Interviewer: The target is a 2'-5' RNA ligase from Ignavibacteria, possibly just one domain of it: MSLLVLSYPEIEKKDYDWIQSIRESHDERYYKVVEPHFTIVFPTFNIDKNIFINHIISKTKKIKPFYFVLRCAMIVKDSFSDYTDVFLIPEEGFRIFIKLHDLLYTGPLTKELRLNIPFIPHLGVANNKDAKKCKKLADKLNGQKIEIAGSINSLDIVWHEGENTNTLKKIFYNP

The starting design is a 66-residue minibinder: MITIEADGYIVEVKESSVDPVEEGDKTIYYVAAEASVRKIGDSKAKDYDVMFEIEDGKITLEIFDN

Predicted starting complex, target first:
Amino acid sequence: MSLLVLSYPEIEKKDYDWIQSIRESHDERYYKVVEPHFTIVFPTFNIDKNIFINHIISKTKKIKPFYFVLRCAMIVKDSFSDYTDVFLIPEEGFRIFIKLHDLLYTGPLTKELRLNIPFIPHLGVANNKDAKKCKKLADKLNGQKIEIAGSINSLDIVWHEGENTNTLKKIFYNP
Amino acid sequence: MITIEADGYIVEVKESSVDPVEEGDKTIYYVAAEASVRKIGDSKAKDYDVMFEIEDGKITLEIFDN
């Protein structure tokens, strides 16, 4: 059982449907588990749930909603499994995601920051153990004009075990 | 029941959890608690969720609005 922090973006229906059509065909691991999202704090083990929740609330009190635009696809080998991922990457909003991530990896989460794995803000759309399939998909997507605008208005504090993913608390940002 | 004075408040701790975090050669303690909180000099208290950060014997308090 792990604790993590996800942001579920608000995006136009046409873009959501496009993302879900890719995920239905190519996302073996997460299509039926979670909605399209950005991971801000990665799975954290051996921390008290209440300390985790209070820390996230404390650090996000002054965060405001922000906009992003996804503009490319990227393949990344998962460090903890045999899977390769295909990510959509924001250009607009990238810096804000970085600042949010780094802000949360303070206090009781200071030692959880993994310096050997760079943080790349991303929305996952596919995964496969065969990296060649991921490369083909990423090349196909990058052959199109990717331009998906959206907003981040909240974040979810989530626990995850096996195939179960449950929001413990949702924090809405104040405009 | 433990009573803590921090940042101008009297805090009566009801339920708590503690995580130690090693940082260099020192340990910082993070404490999440349900507590009865009142300002020093005030007779009335309210229940809040609180967090303490304890570093080198210094206590920093944060009170979370309900």

How does it sit?

Designer: Its strands lie against target helices and loops. Binder S17 hydrogen-bonds to target D48, and binder E62 hydrogen-bonds to target S58 and forms a salt bridge with K61. Binder V21, Y30 and M51 gather around target P108, while A32 meets target N50 and I51, and F64 covers target N54, I57 and S58. All structures and binding effects here are computed, not measured.

Interviewer: What does E22R/M51Q/E62D/F64I do?

Designer: This variant is predicted to bind more weakly than the start. It has no reliable placement on the target. Three substitutions alter residues touching the target's N54 to K61 stretch, so none can be blamed individually.

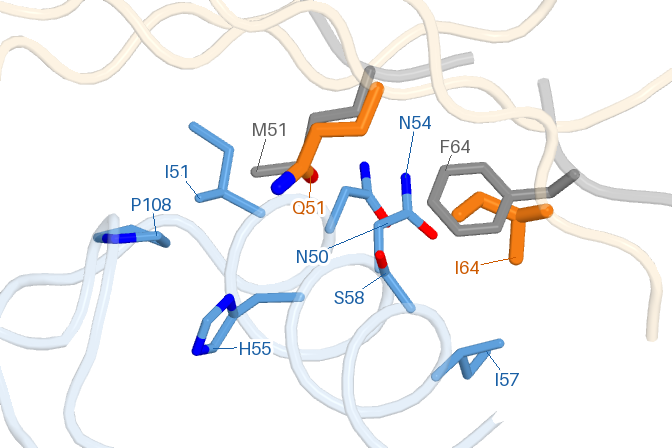
Binder F64I and M51Q near target N54, I57, S58 and P108, with old side chains gray, new ones orange and target residues blue. Each close-up shows one of several predicted models, with close polar atoms joined by dashes; the text counts only contacts that most of the models share.

Interviewer: And E62D alone?

Designer: Predicted binding is again weaker, with no dependable pose. Aspartate keeps the charge but is one carbon shorter, which may make target S58 and K61 harder to reach in this background.

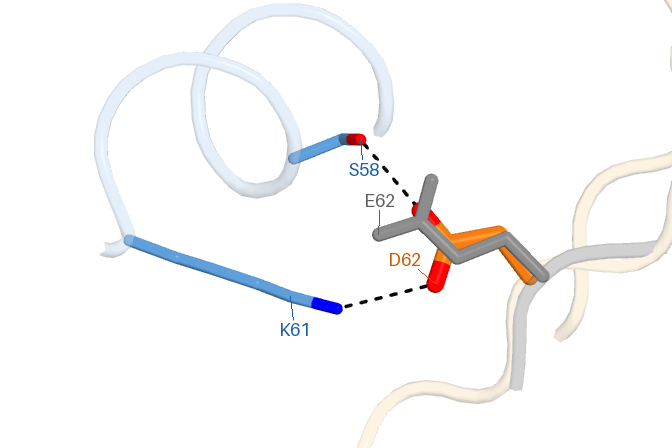
Binder E62D beside target S58 and K61.

Interviewer: What about F64L?

Designer: Predicted binding is essentially unchanged, so the starting design stays. From this binder loop, leucine touches target N54, I57 and S58 as phenylalanine does, suggesting the ring is dispensable. Elsewhere, some contacts form, while binder M51 leaves target P108.

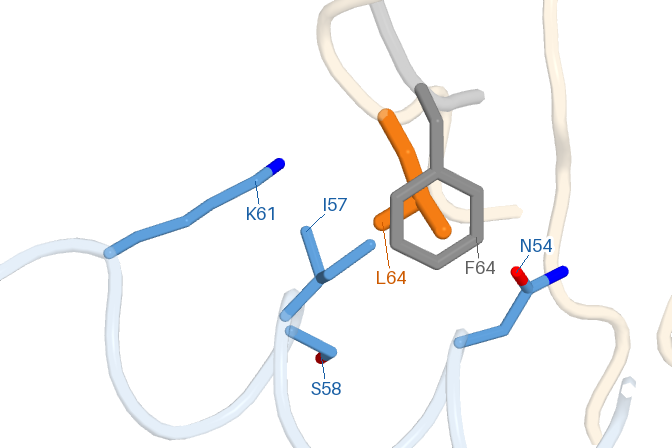
Binder F64L with target N54, I57, S58 and K61.

Interviewer: How does D19G/E62F/I63M fare?

Designer: It is expected to bind more weakly, and its placement is uncertain. Phenylalanine cannot reproduce E62's polar bonds to target S58 and K61, and glycine may loosen the binder's second strand. Either could contribute.

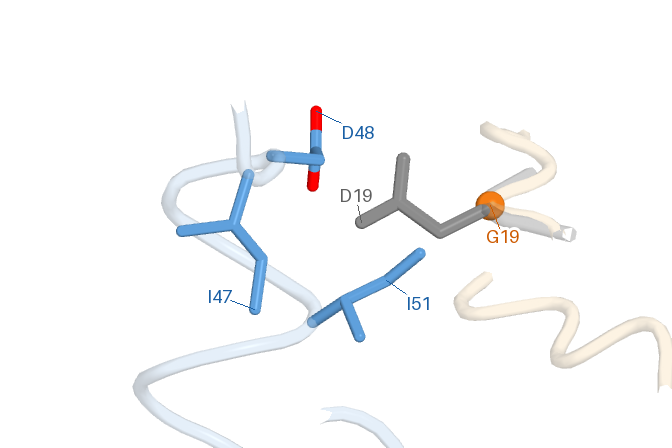
Binder D19G near target I47, D48 and I51, with the variant laid onto the earlier pose.

Interviewer: And D19M/E22K/E62D?

Designer: This variant is predicted to bind more tightly and becomes the best design so far. Binder D19 only grazes target I47 and I51, whereas M19 nestles against both and P108. Binder K22 makes no lasting contact, and D62 keeps the bonds to target S58 and K61. Since E62D alone is unfavorable, placing methionine on a hydrophobic patch is the likeliest explanation, though it is not isolated.

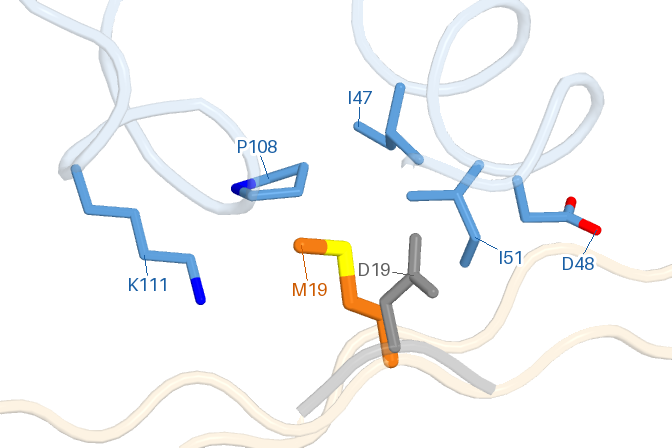
Binder D19M among target I47, D48, I51, P108 and K111.

Interviewer: Building on that, what about Y30F/V31A/D49T/D62G?

Designer: It is predicted to bind far more weakly, without a convincing pose. Glycine removes the binder's carboxylate partner for target S58 and K61, and Y30, which rests on target G107 and P108, loses its hydroxyl. The four effects cannot be separated.

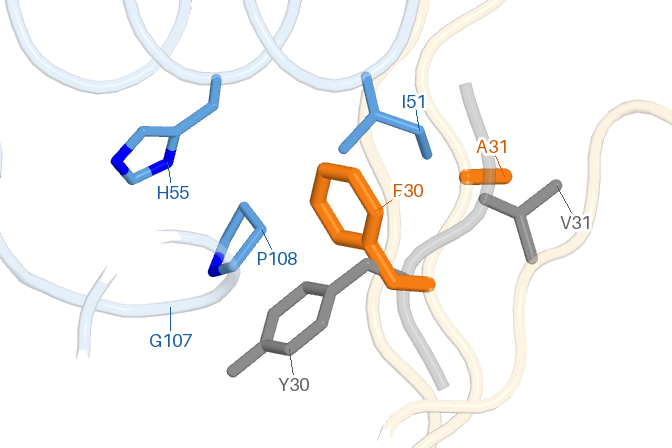
Binder Y30F and V31A near target I51, H55, G107 and P108, overlaid on the earlier pose.

Interviewer: What does F64L do in the current background?

Designer: Now the prediction is tighter binding, and leucine is carried forward. It keeps target N54, I57 and S58 but gives up phenylalanine's contact with K61, while binder M51 loses target N54. Those contacts don't explain the gain, but the same substitution can evidently fare differently as the surrounding sequence changes.

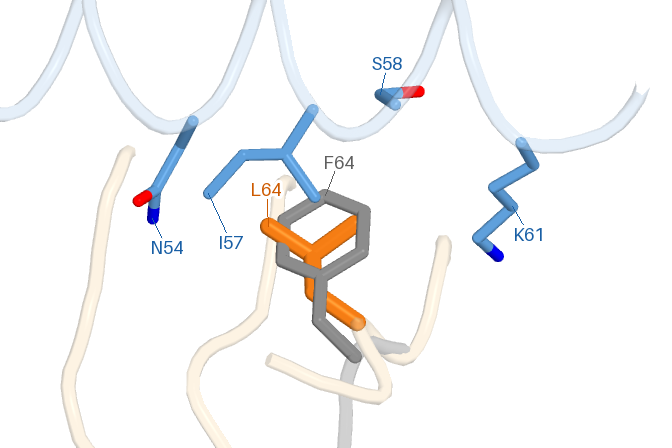
Binder F64L against target N54, I57, S58 and K61.

Interviewer: How about V18M/Y30I/V31M/I63K?

Designer: Much weaker binding is predicted, and no pose is trustworthy. Isoleucine may cover target G107 and P108 less well than tyrosine's flat ring. Binder I63 also hydrogen-bonds through its backbone to target K61, so lysine there could bring like charges together.

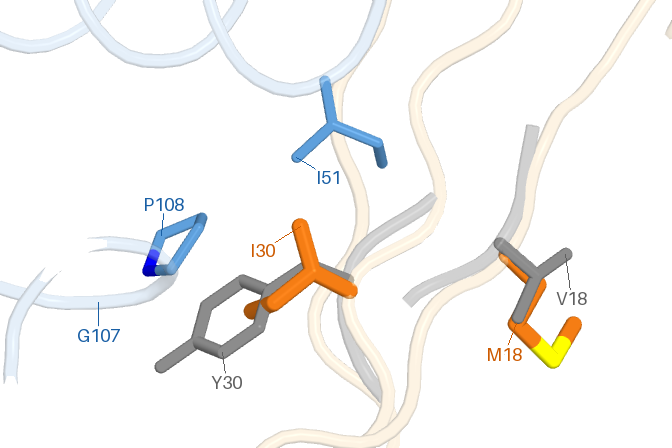
Binder Y30I and V18M near target I51, G107 and P108, overlaid on the earlier pose.

Interviewer: And E15K/S16A/V21L?

Designer: Modelled binding stays about level, so these are not kept. Binder V21 skims target G107 and P108, whereas L21 leans on target K111. Binder positions 15 and 16 have no steady partners. Contacts appear elsewhere, including a hydrogen bond from binder S17 to target N50, without a clear benefit.

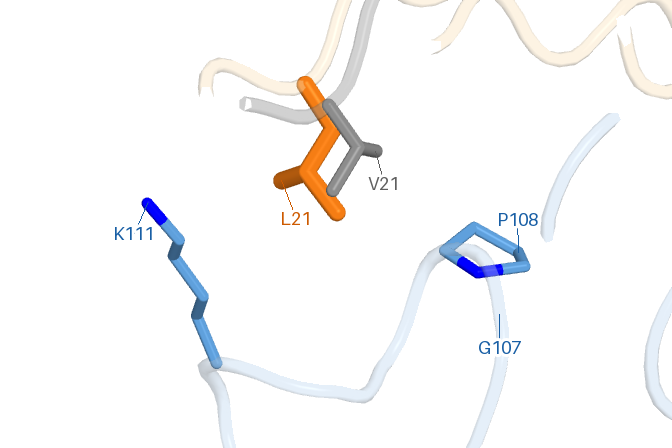
Binder V21L with target G107, P108 and K111.

Interviewer: What happens with M1S/I4V/S16A/F52L?

Designer: The variant is predicted to bind more tightly, and all four substitutions join the best design so far. None of these positions steadily touches the target before or after, although binder M51 regains target N54. A subtle adjustment of the binder's fold is possible, but the contacts leave the cause open.

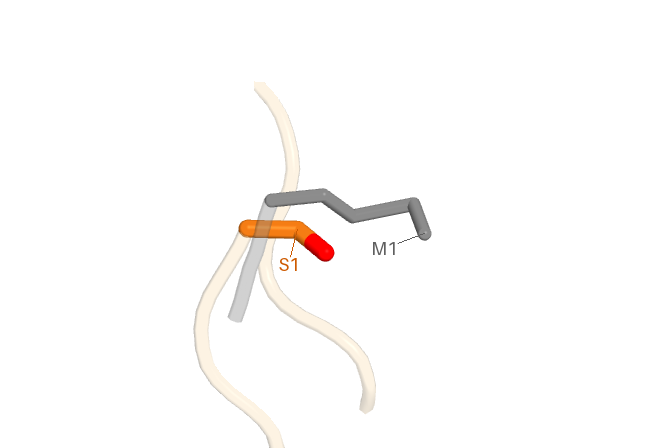
Binder M1S, with no target residue close enough to draw.

Interviewer: What about A32S alone?

Designer: That is predicted to bind far more weakly. Alanine, on the third strand, fits against target N50, I51 and N54. Serine adds hydrogen bonds to N54 and the backbone of N50, but binder V50 loses its backbone hydrogen bond to target N54. The hydroxyl may compete for that partner and be costly to strip of water, so new hydrogen bonds need not help.

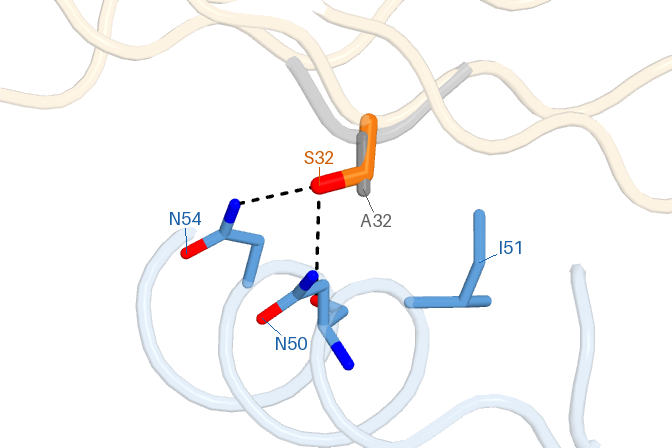
Binder A32S beside target N50, I51 and N54.

Interviewer: And E23Q/V31M/V50L/I63Q?

Designer: Computed binding is much weaker, with no settled placement. Binder V50 and I63 bond to target N54 and K61 through their backbones, which new side chains could in principle preserve. The strands may shift, but the contacts don't establish why.

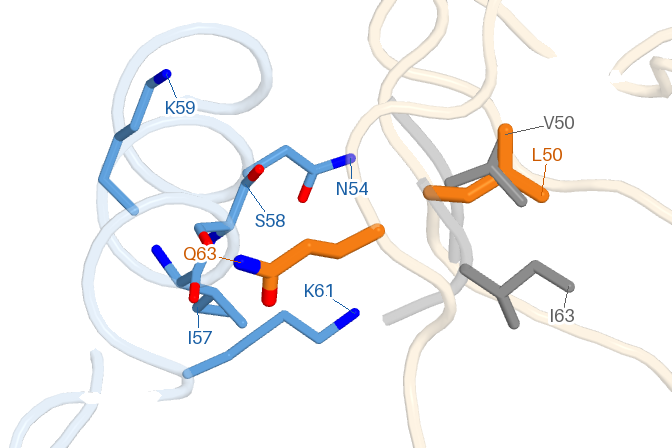
Binder I63Q and V50L near target N54, I57, S58, K59 and K61, overlaid on the earlier pose.

Interviewer: How does S17R/E23T/A32R do?

Designer: It too is expected to bind far more weakly, and it finds no credible pose. Binder S17 and A32 are small residues close against the target's D48 to N54 stretch. Arginines plausibly crowd that region, despite the negative charge on target D48.

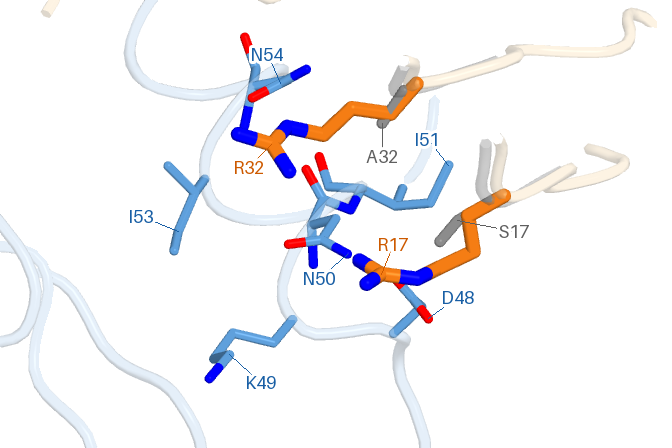
Binder A32R and S17R near target D48, N50, I51 and N54, overlaid on the earlier pose.

Interviewer: What about S17Y/K22S/V50S?

Designer: The prediction is much weaker binding, in a different pose. Binder residue 17 leaves target D48 and I51 for K61 and K62, S22 makes a backbone-to-backbone hydrogen bond with target K170, and binder residue 50 loses target N54. Tyrosine may be too large for the original site, though it does not come alone.

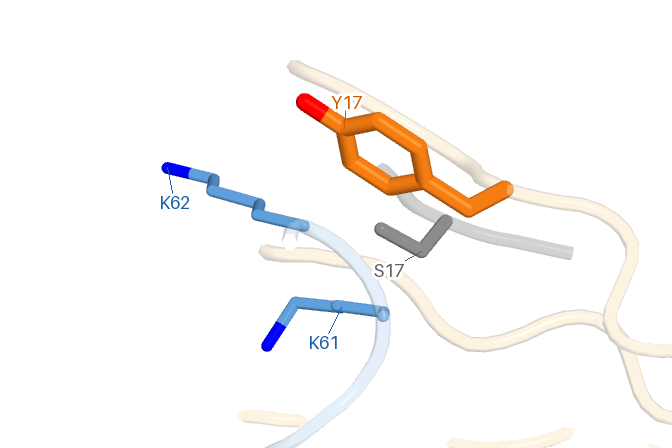
Binder S17Y by target K61 and K62, with the old binder laid onto the new pose.

Interviewer: And S17T/D49Y/V50Q?

Designer: This variant is predicted to bind far more weakly, and its position is unresolved. Threonine retains a hydroxyl but adds a methyl near target D48 and I51. The other substitutions add bulk near target N54, so crowding at either site is conceivable.

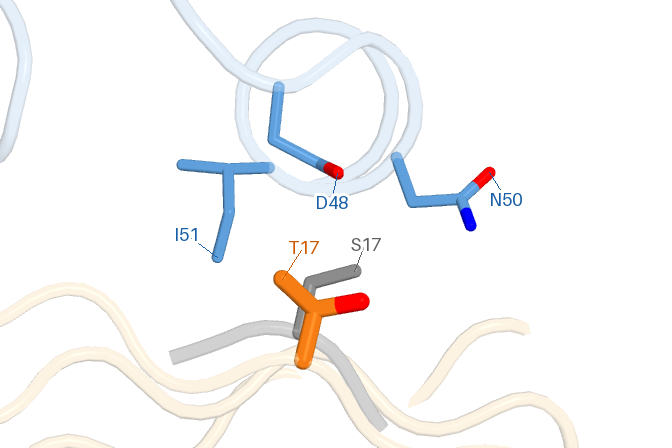
Binder S17T with target D48, N50 and I51.

Interviewer: What does M51Q do by itself?

Designer: It weakens predicted binding greatly. Methionine, on the fourth strand, lies against target N54 and H55, and glutamine trades that packing for a hydrogen bond to H55's backbone. The two are similar in size, which suggests that nonpolar character matters here.

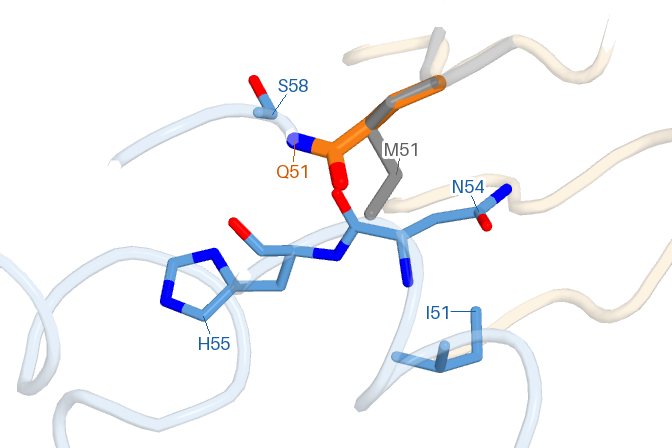
Binder M51Q among target I51, N54, H55 and S58.

Interviewer: Which design is best overall?

Designer: The one carrying M1S/I4V/S16A/D19M/E22K/F52L/E62D/F64L, which has a confidently modelled interface and is predicted to bind far more tightly than the start: SITVEADGYIVEVKEASVMPVKEGDKTIYYVAAEASVRKIGDSKAKDYDVMLEIEDGKITLDILDN

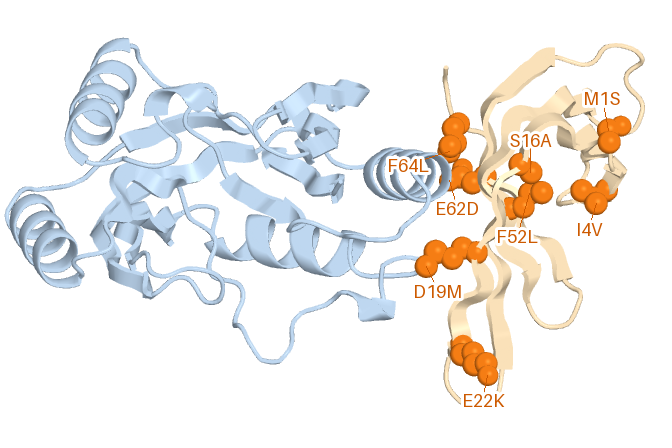
The whole final complex, with the target pale blue, the binder pale orange and side chains that differ from the start as orange spheres.

Interviewer: What does this target want from a binder?

Designer: The predictions favor nonpolar packing: M19 on target I47, I51 and P108, M51 on target N54 and H55, and L64 on target N54, I57 and S58. They also favor a small, nonpolar A32 against target N50, I51 and N54. Single substitutions support the choices at binder positions 32, 51 and 64, though leucine's advantage depends on the background.

Around these, the favored design keeps an aromatic Y30 on target G107 and P108, a small S17 bonded to target D48, and backbone hydrogen bonds from V50 and I63 to target N54 and K61. Binder position 62 appears to need an acid facing target S58 and K61. Glutamate is preferred in the starting design, while aspartate is accommodated alongside D19M/E22K.

The predictions argue most directly against polar replacements at binder positions 32 and 51, even ones that add hydrogen bonds. Less certainly, because those substitutions come in groups, they discourage bulk at 17 and 32, replacing Y30 or V50, and removing the charge at 62.